Side-chain replacements in a nanobody against prolactin-inducible protein

The target is human prolactin-inducible protein: QDNTRKIIIKNFDIPKSVRPNDEVTAVLAVQTELKECMVVKTYLISSIPLQGAFNYKYTACLCDDNPKTFYWDFYTNRTVQIAAVVDVIRELGICPDDAAVIPIKNNRFYTIEILKVE

The starting nanobody, numbered sequentially along its chain, is: QWQLVESGGGLVQAGGSLRLSCTASGFLLSRVLNGWYRQTAGNEREWVAFISASGNTRYADSVEGRFTISRDNAKNTVYLQMNSLKPEDTAVYYCAATPLDYERNEIVTYWGQGTPVTVSS

Here is the predicted structure of the unmutated complex.
Amino acid sequence: QDNTRKIIIKNFDIPKSVRPNDEVTAVLAVQTELKECMVVKTYLISSIPLQGAFNYKYTACLCDDNPKTFYWDFYTNRTVQIAAVVDVIRELGICPDDAAVIPIKNNRFYTIEILKVE
Amino acid sequence: QWQLVESGGGLVQAGGSLRLSCTASGFLLSRVLNGWYRQTAGNEREWVAFISASGNTRYADSVEGRFTISRDNAKNTVYLQMNSLKPEDTAVYYCAATPLDYERNEIVTYWGQGTPVTVSS
Repeated sequence: QDNTRKIIIKNFDIPKSVRPNDEVTAVLAVQTELKECMVVKTYLISSIPLQGAFNYKYTACLCDDNPKTFYWDFYTNRTVQIAAVVDVIRELGICPDDAAVIPIKNNRFYTIEILKVE
Repeated sequence: QWQLVESGGGLVQAGGSLRLSCTASGFLLSRVLNGWYRQTAGNEREWVAFISASGNTRYADSVEGRFTISRDNAKNTVYLQMNSLKPEDTAVYYCAATPLDYERNEIVTYWGQGTPVTVSS
């Protein structure tokens, strides 16, 4: 039994397919299962190198009453596998009063989708 | 220790159908990107179909409308239903499972041994 599963990835939306170099918006929605807040770092990883805004990493305070949505705009001319990653981290100054859980183990949650380029 | 075991390949006449199966042990297919690739002699493996953990599917243009990928999470098995087969579909078909490698922070693909499919005209 995995009693440390803290994050629900509600959805990771990317277009089913795009033309080469169309602008793509990837959308990640996350929710905590805990009644406490946590500091999360969210970012994307690709099967081939992508440049620019794709590589931006968010840091946010995620609480049980405040699900979060994160966005990346990018371009690619090749079909690519993309992982959306949520790391639960320890970082001060992010949650009010630093009232956030301290991650112990099983701190990484992810899902992988494929972006088809026609 | 993980394994991917394919089955269901064989010889079929053009216009026929085959169903490939791939059963995983050692990790859950439902938590990773699953796929089928194929390879002809002298060429690189090319992707054929993917199904994500959330159930989203994608197909290469050459097979869309003819092939269907699906997953049975209870059996930890992914399927490729291949209909309206053409001689051009002749290849070794490989099951693929794609997790995120924690240590390298990279997407990594694990492969089965492959199952040959021959489509005769």

All structures and binding outcomes here are computed predictions, not measurements.

What does R31L do in the nanobody's first binding loop, CDR1?

Prediction: The variant ranks about the same. Arginine only grazes target Y110, and leucine finds no lasting partner, so this position seems to contribute little. The starting sequence remains the working design.

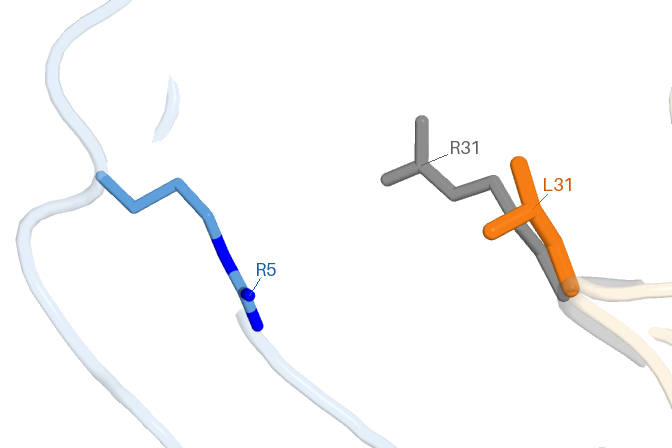
R31L near target R5, with the old side chain in gray, the new one in orange and the target in blue. In every panel, a dashed line is a polar contact in that particular model; the discussion ignores those that don't recur across predictions.

What about R31L+N105D+I107S, which also alters the third loop, CDR3?

Prediction: This is a large predicted loss. In the working design, binder I107 lies against target I45, S46, Q81, I82 and A83, while binder N105 touches target I45 and hydrogen-bonds to R108. The variant cannot be placed reliably, so its contacts are unknown. Since R31L alone is tolerated, suspicion falls on the CDR3 replacements.

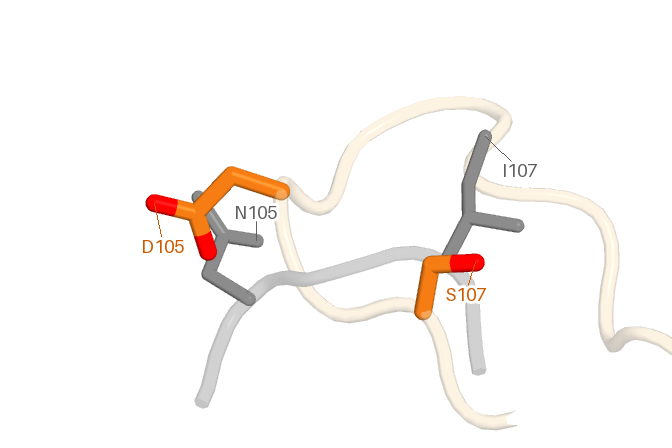
I107S and N105D, with the old binder overlaid on the new pose and no target residue near enough to draw.

How does S52N+S54K+Y102A fare?

Prediction: It ranks far lower. Binder S52 and S54 both hydrogen-bond to target E113. Asparagine keeps that link, but lysine turns to the backbone of target I9, and binder N56 loses its own bond to E113. Alanine hardly reaches target R108, where tyrosine rested. Either site could account for the drop.

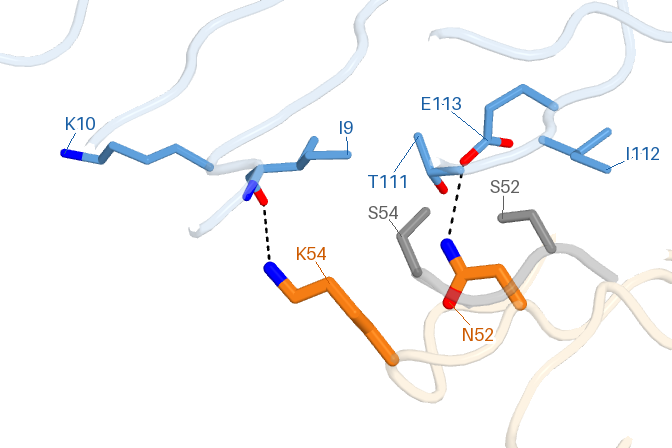
S52N and S54K beside target I9, K10 and E113.

What happens with R58E+Y59E+E106F?

Prediction: The modelled interaction gets weaker. Binder E58 forms a salt bridge with target K16 but gives up arginine's hydrogen bonds to the backbone of K16 and I114. Binder position 59 loses its backbone bond to target K116, and the new phenylalanine has no steady partner. The pose shifts and bonds to target Q81 and E113 disappear, apparently outweighing the new charge pair.

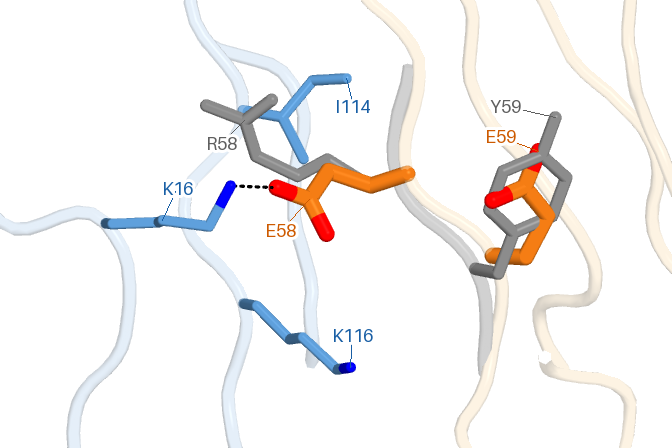
R58E and Y59E with target K16, I114 and K116, the old binder overlaid on the new pose.

How does the design respond to T98I alone?

Prediction: It is predicted to bind worse. Both side chains only brush target Q81 and I112, yet the pose moves, taking binder L33 off target Q81 and binder W47 off target T79 and K116. Isoleucine's extra bulk may fit poorly in the original arrangement.

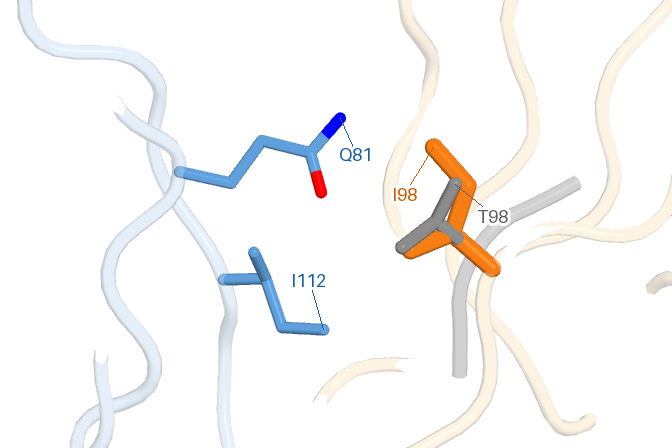
T98I next to target Q81 and I112.

What is the effect of L33T in CDR1?

Prediction: It is predicted to be very damaging. Leucine rests on target Q81 and I112, whereas the shorter, more polar threonine scarcely reaches I112. Binder S52 and S54 also lose their bonds to target E113, suggesting that this hydrophobic contact helps position the neighbouring loop, CDR2.

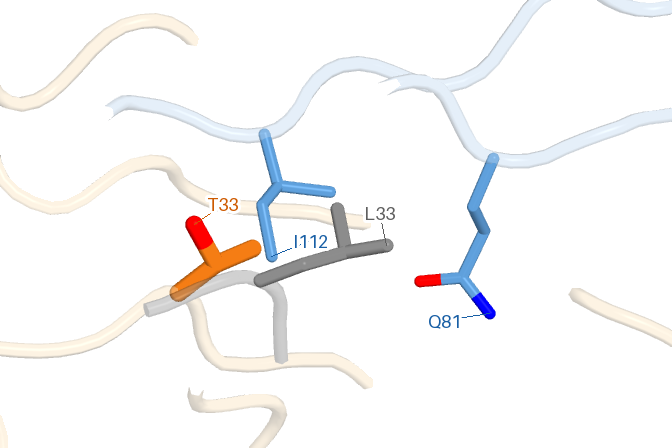
L33T facing target Q81 and I112.

And L33V+N56H+Y59E?

Prediction: This variant ranks lower. Valine keeps contact with target I112 but trades Q81 for E113. Histidine leans on target K16 in place of asparagine's hydrogen bond to E113, and binder position 59 lets go of target K116. Framework contacts from binder Y37 and W47 go too, and no single replacement can be blamed.

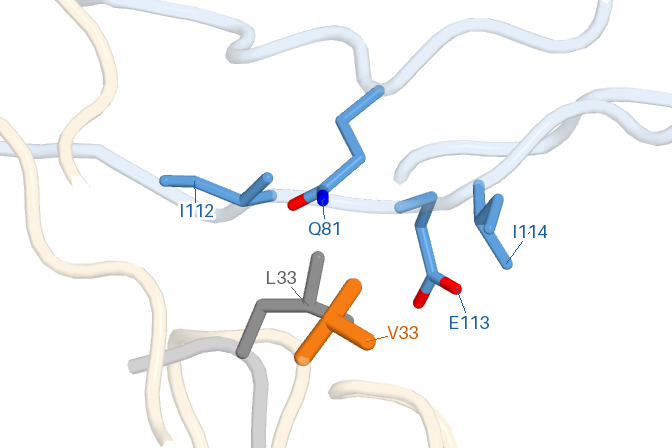
L33V among target Q81, I112, E113 and I114.

Where does R58Y+T98I+Y102D land?

Prediction: It ranks far below the working design. Binder R58's bonds to the target backbone and Y102's contact with target R108 are at stake, but no dependable pose emerges to show what replaces them. T98I is unfavorable alone and may contribute here.

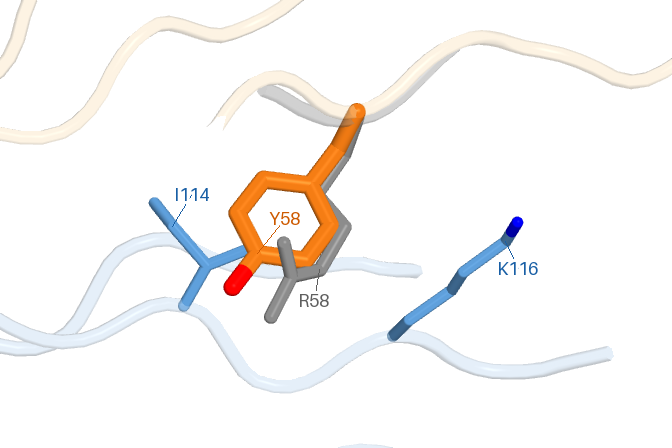
R58Y with target I114 and K116, the old binder overlaid on the new pose.

What comes of R31D+T98I+E106K?

Prediction: It probably ranks lower. Binder positions 31 and 106 stay at the fringe of the interface, while I98 meets target I112 and makes a backbone hydrogen bond to target Y110. The pose shifts and sheds the same binder L33 and W47 contacts as with T98I alone, hinting at a shared cause.

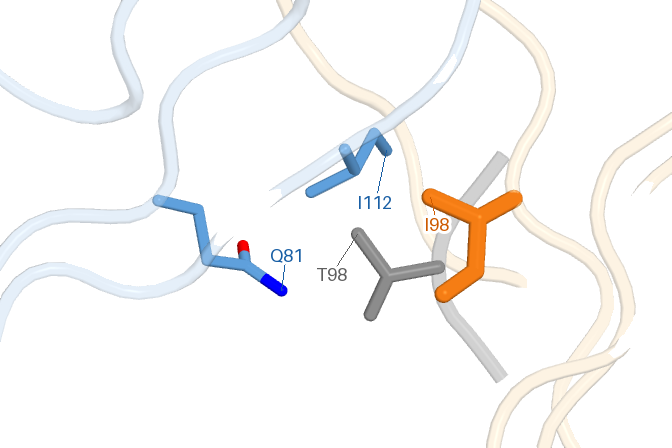
T98I alongside target Q81 and I112.

How does R31E+P99V+E106K compare?

Prediction: The modelled interaction gets stronger, and this becomes the working design. The contacts do not explain why. Binder E31 has no stable partner, V99 skims target Y110 and I112 as proline did, and binder K106 only grazes target I45. Binder N105 even loses its hydrogen bond to target R108. All three replacements carry forward.

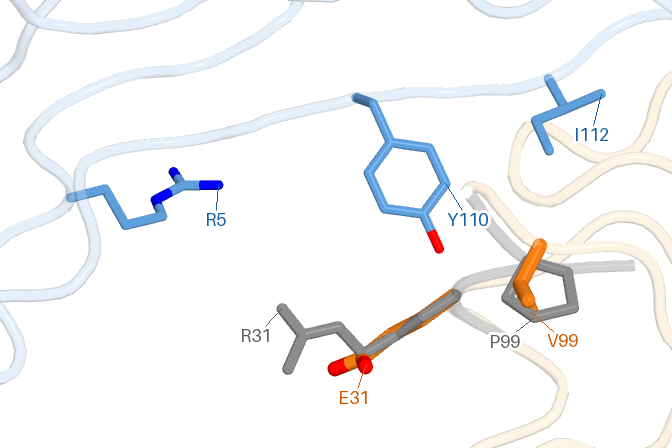
P99V and R31E with target R5, Y110 and I112.

What does I107Q do in CDR3?

Prediction: The variant is predicted to bind far worse. Isoleucine covers target I45, S46, S47, Q81, I82 and A83. Glutamine hydrogen-bonds to the backbone of target I45 and Q81, but lies snugly against only S47 and Q81. Those polar bonds seem a poor exchange for covering the patch's hydrophobic residues.

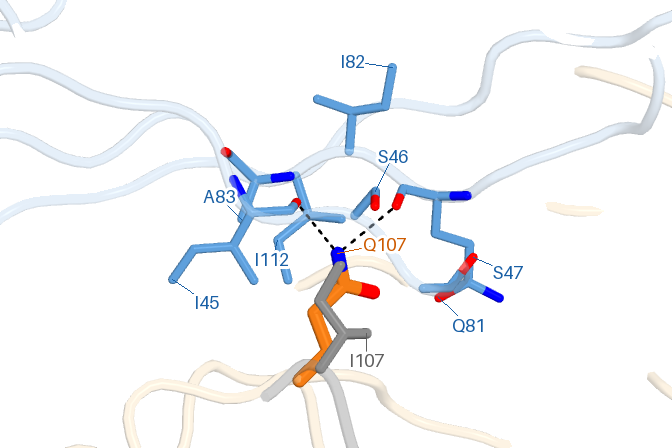
I107Q at the target patch around I45, S47, Q81 and A83.

Does F50M in CDR2 make a difference?

Prediction: It is predicted to be tolerated, with little change in rank. Methionine sits against target I114 as phenylalanine does, suggesting that hydrophobic contact matters more here than an aromatic ring. The working design keeps F50.

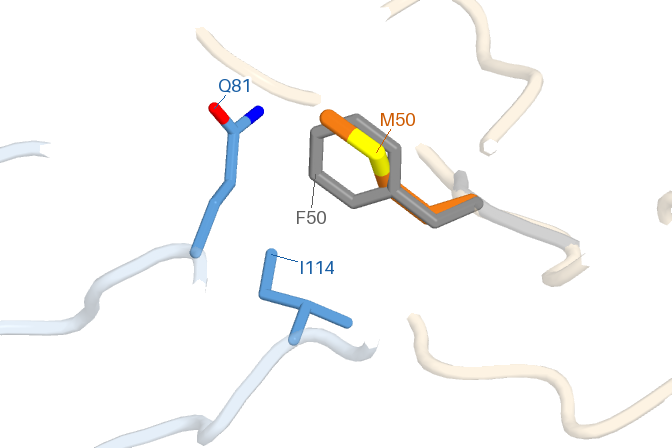
F50M near target Q81 and I114.

What happens with S54F+R58Y+Y102D?

Prediction: This is a predicted gain, and all three replacements join the working design. Binder F54 gives up serine's bond to target E113 and spreads over I9, K10, N11 and T111. Binder Y58 supplies a new bond to target E113 while staying against K16 and I114. Binder D102 turns a packing contact with the positively charged target R108 into a salt bridge.

R58Y and Y102D ranked far lower alongside T98I on the starting sequence, so their effect appears to depend on the residues around them.

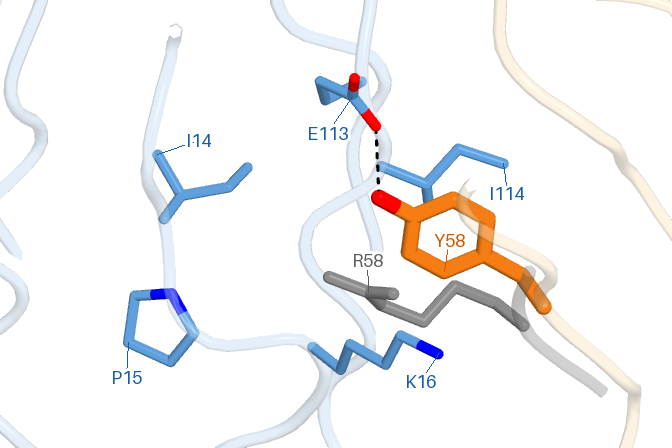
R58Y beside target K16, E113 and I114.

How does F54I+T98N+D102Y fare?

Prediction: It ranks lower. Isoleucine covers much of phenylalanine's patch, swapping target K10 for E113, and asparagine gains a hydrogen bond to target Q81. However, tyrosine cannot keep the salt bridge to target R108, and binder E64 loses its own with target K116. The missing charge pairs may matter more than the added bond.

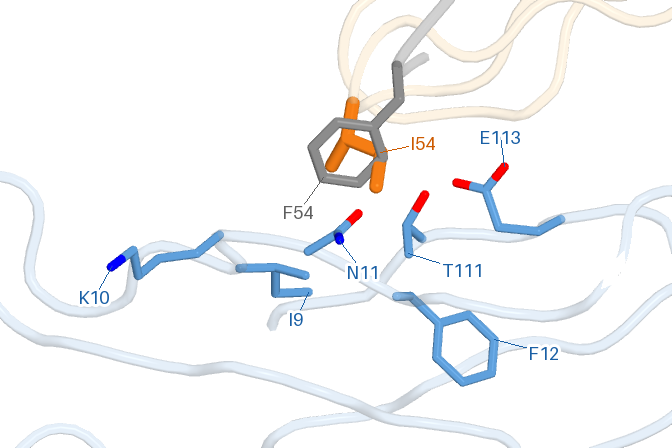
F54I over target I9, K10, N11 and T111.

What about T98V?

Prediction: It is predicted to be slightly advantageous and enters the working design. Valine, like threonine, only brushes target Q81 and I112, but binder Y37 regains a hydrogen bond to Q81 that was lost with S54F+R58Y+Y102D. Valine is nonpolar and about threonine's size, so it may fit where the larger isoleucine disturbed the starting design.

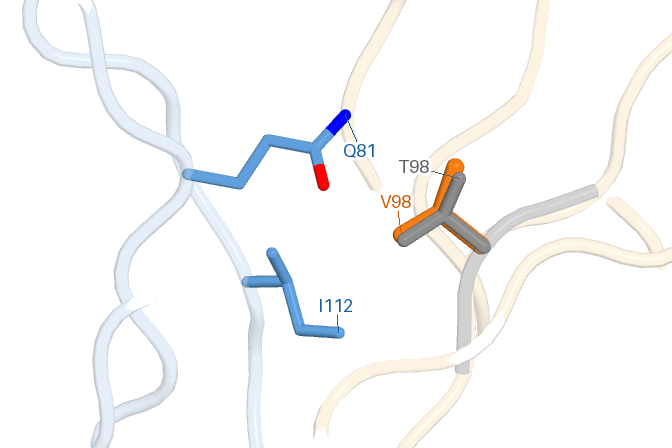
T98V close to target Q81 and I112.

What is the effect of F54R+V99G+D102Y?

Prediction: The modelled interaction weakens. Arginine hydrogen-bonds to the backbone of target I9 and K10 but retains little of phenylalanine's broad packing. Tyrosine touches target R108 and Y110 and forms hydrogen bonds with R108, at the expense of the salt bridge. Glycine remains as peripheral as valine, though it may loosen CDR3. Any of these could contribute.

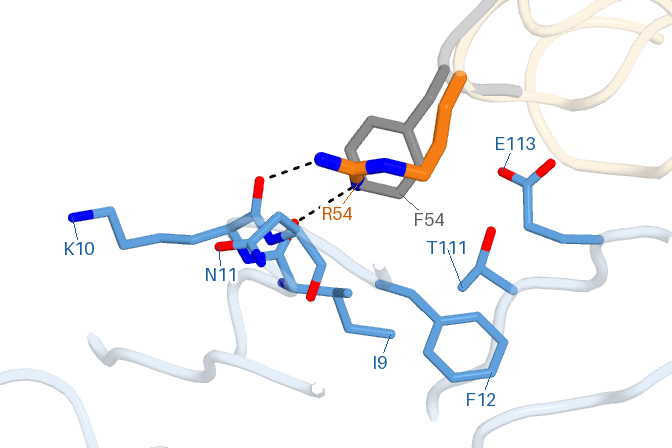
F54R by target I9, K10, N11 and T111.

Where does F50W+T57W+I107L land?

Prediction: The combination is a predicted loss. Binder W50 still meets target I114, and binder W57 keeps its backbone bond to target K16 while adding packing there. Leucine at 107, however, loses target I45, S46, I82 and A83. Isoleucine's branching may suit that patch better, although the bulky tryptophans cannot be ruled out.

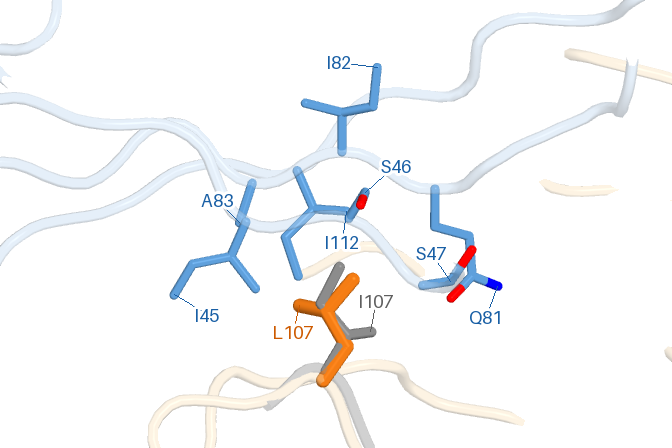
I107L with target I45, S47, Q81, A83 and I112.

How does the design respond to I107H?

Prediction: It ranks slightly lower. Histidine holds on to target I45, S46, Q81 and I112 and bonds to the Q81 backbone, but gives up I82 and A83. Its ring preserves more of the packing than glutamine did, which may explain the milder penalty.

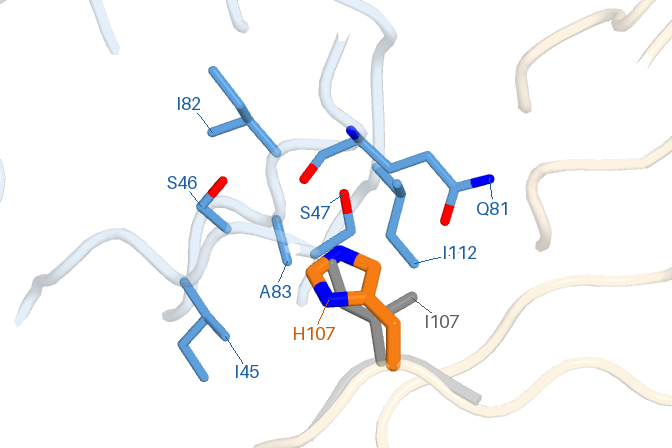
I107H against target I45, S46, Q81 and I112.

The best design overall carries R31E+S54F+R58Y+T98V+P99V+Y102D+E106K and is predicted, with a confidently modelled interface, to bind far better than the start: QWQLVESGGGLVQAGGSLRLSCTASGFLLSEVLNGWYRQTAGNEREWVAFISAFGNTYYADSVEGRFTISRDNAKNTVYLQMNSLKPEDTAVYYCAAVVLDDERNKIVTYWGQGTPVTVSS

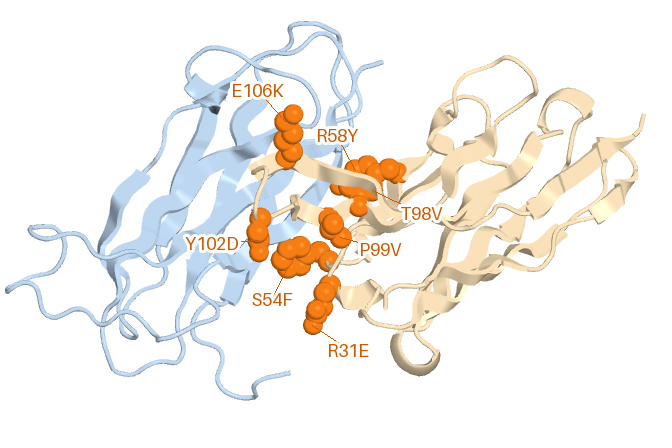
The whole final complex, with the target pale blue, the binder pale orange and side chains that differ from the start as orange spheres.

Against this target, the predictions favor well-fitted hydrophobic side chains laid across its strands. The clearest cases are binder L33, on target Q81, I112 and I114, and binder I107, on the patch around target I45 and A83. Binder position 50 accepts phenylalanine or methionine against target I114, and a compact valine is slightly preferred at binder position 98. Binder L100, never varied, covers target I45, V85 and Y110.

Around that core, the predictions favor a trio whose benefit is seen only as a group: binder F54 over target I9 to N11, binder Y58 between target E113 and I114, and an acidic binder D102 opposite target R108. The best design also keeps hydrogen bonds from binder S52 and N56 to target E113 and from binder Y37 to target Q81, plus salt bridges from binder D61 and E64 to target K116.

The predictions argue against a short polar residue at binder position 33, glutamine at 107 and isoleucine at 98. Combinations that put glutamate at 59 or remove the aspartate at 102 also rank lower. More broadly, a new hydrogen bond seldom pays in these models when it comes at the cost of hydrophobic packing or a shifted pose.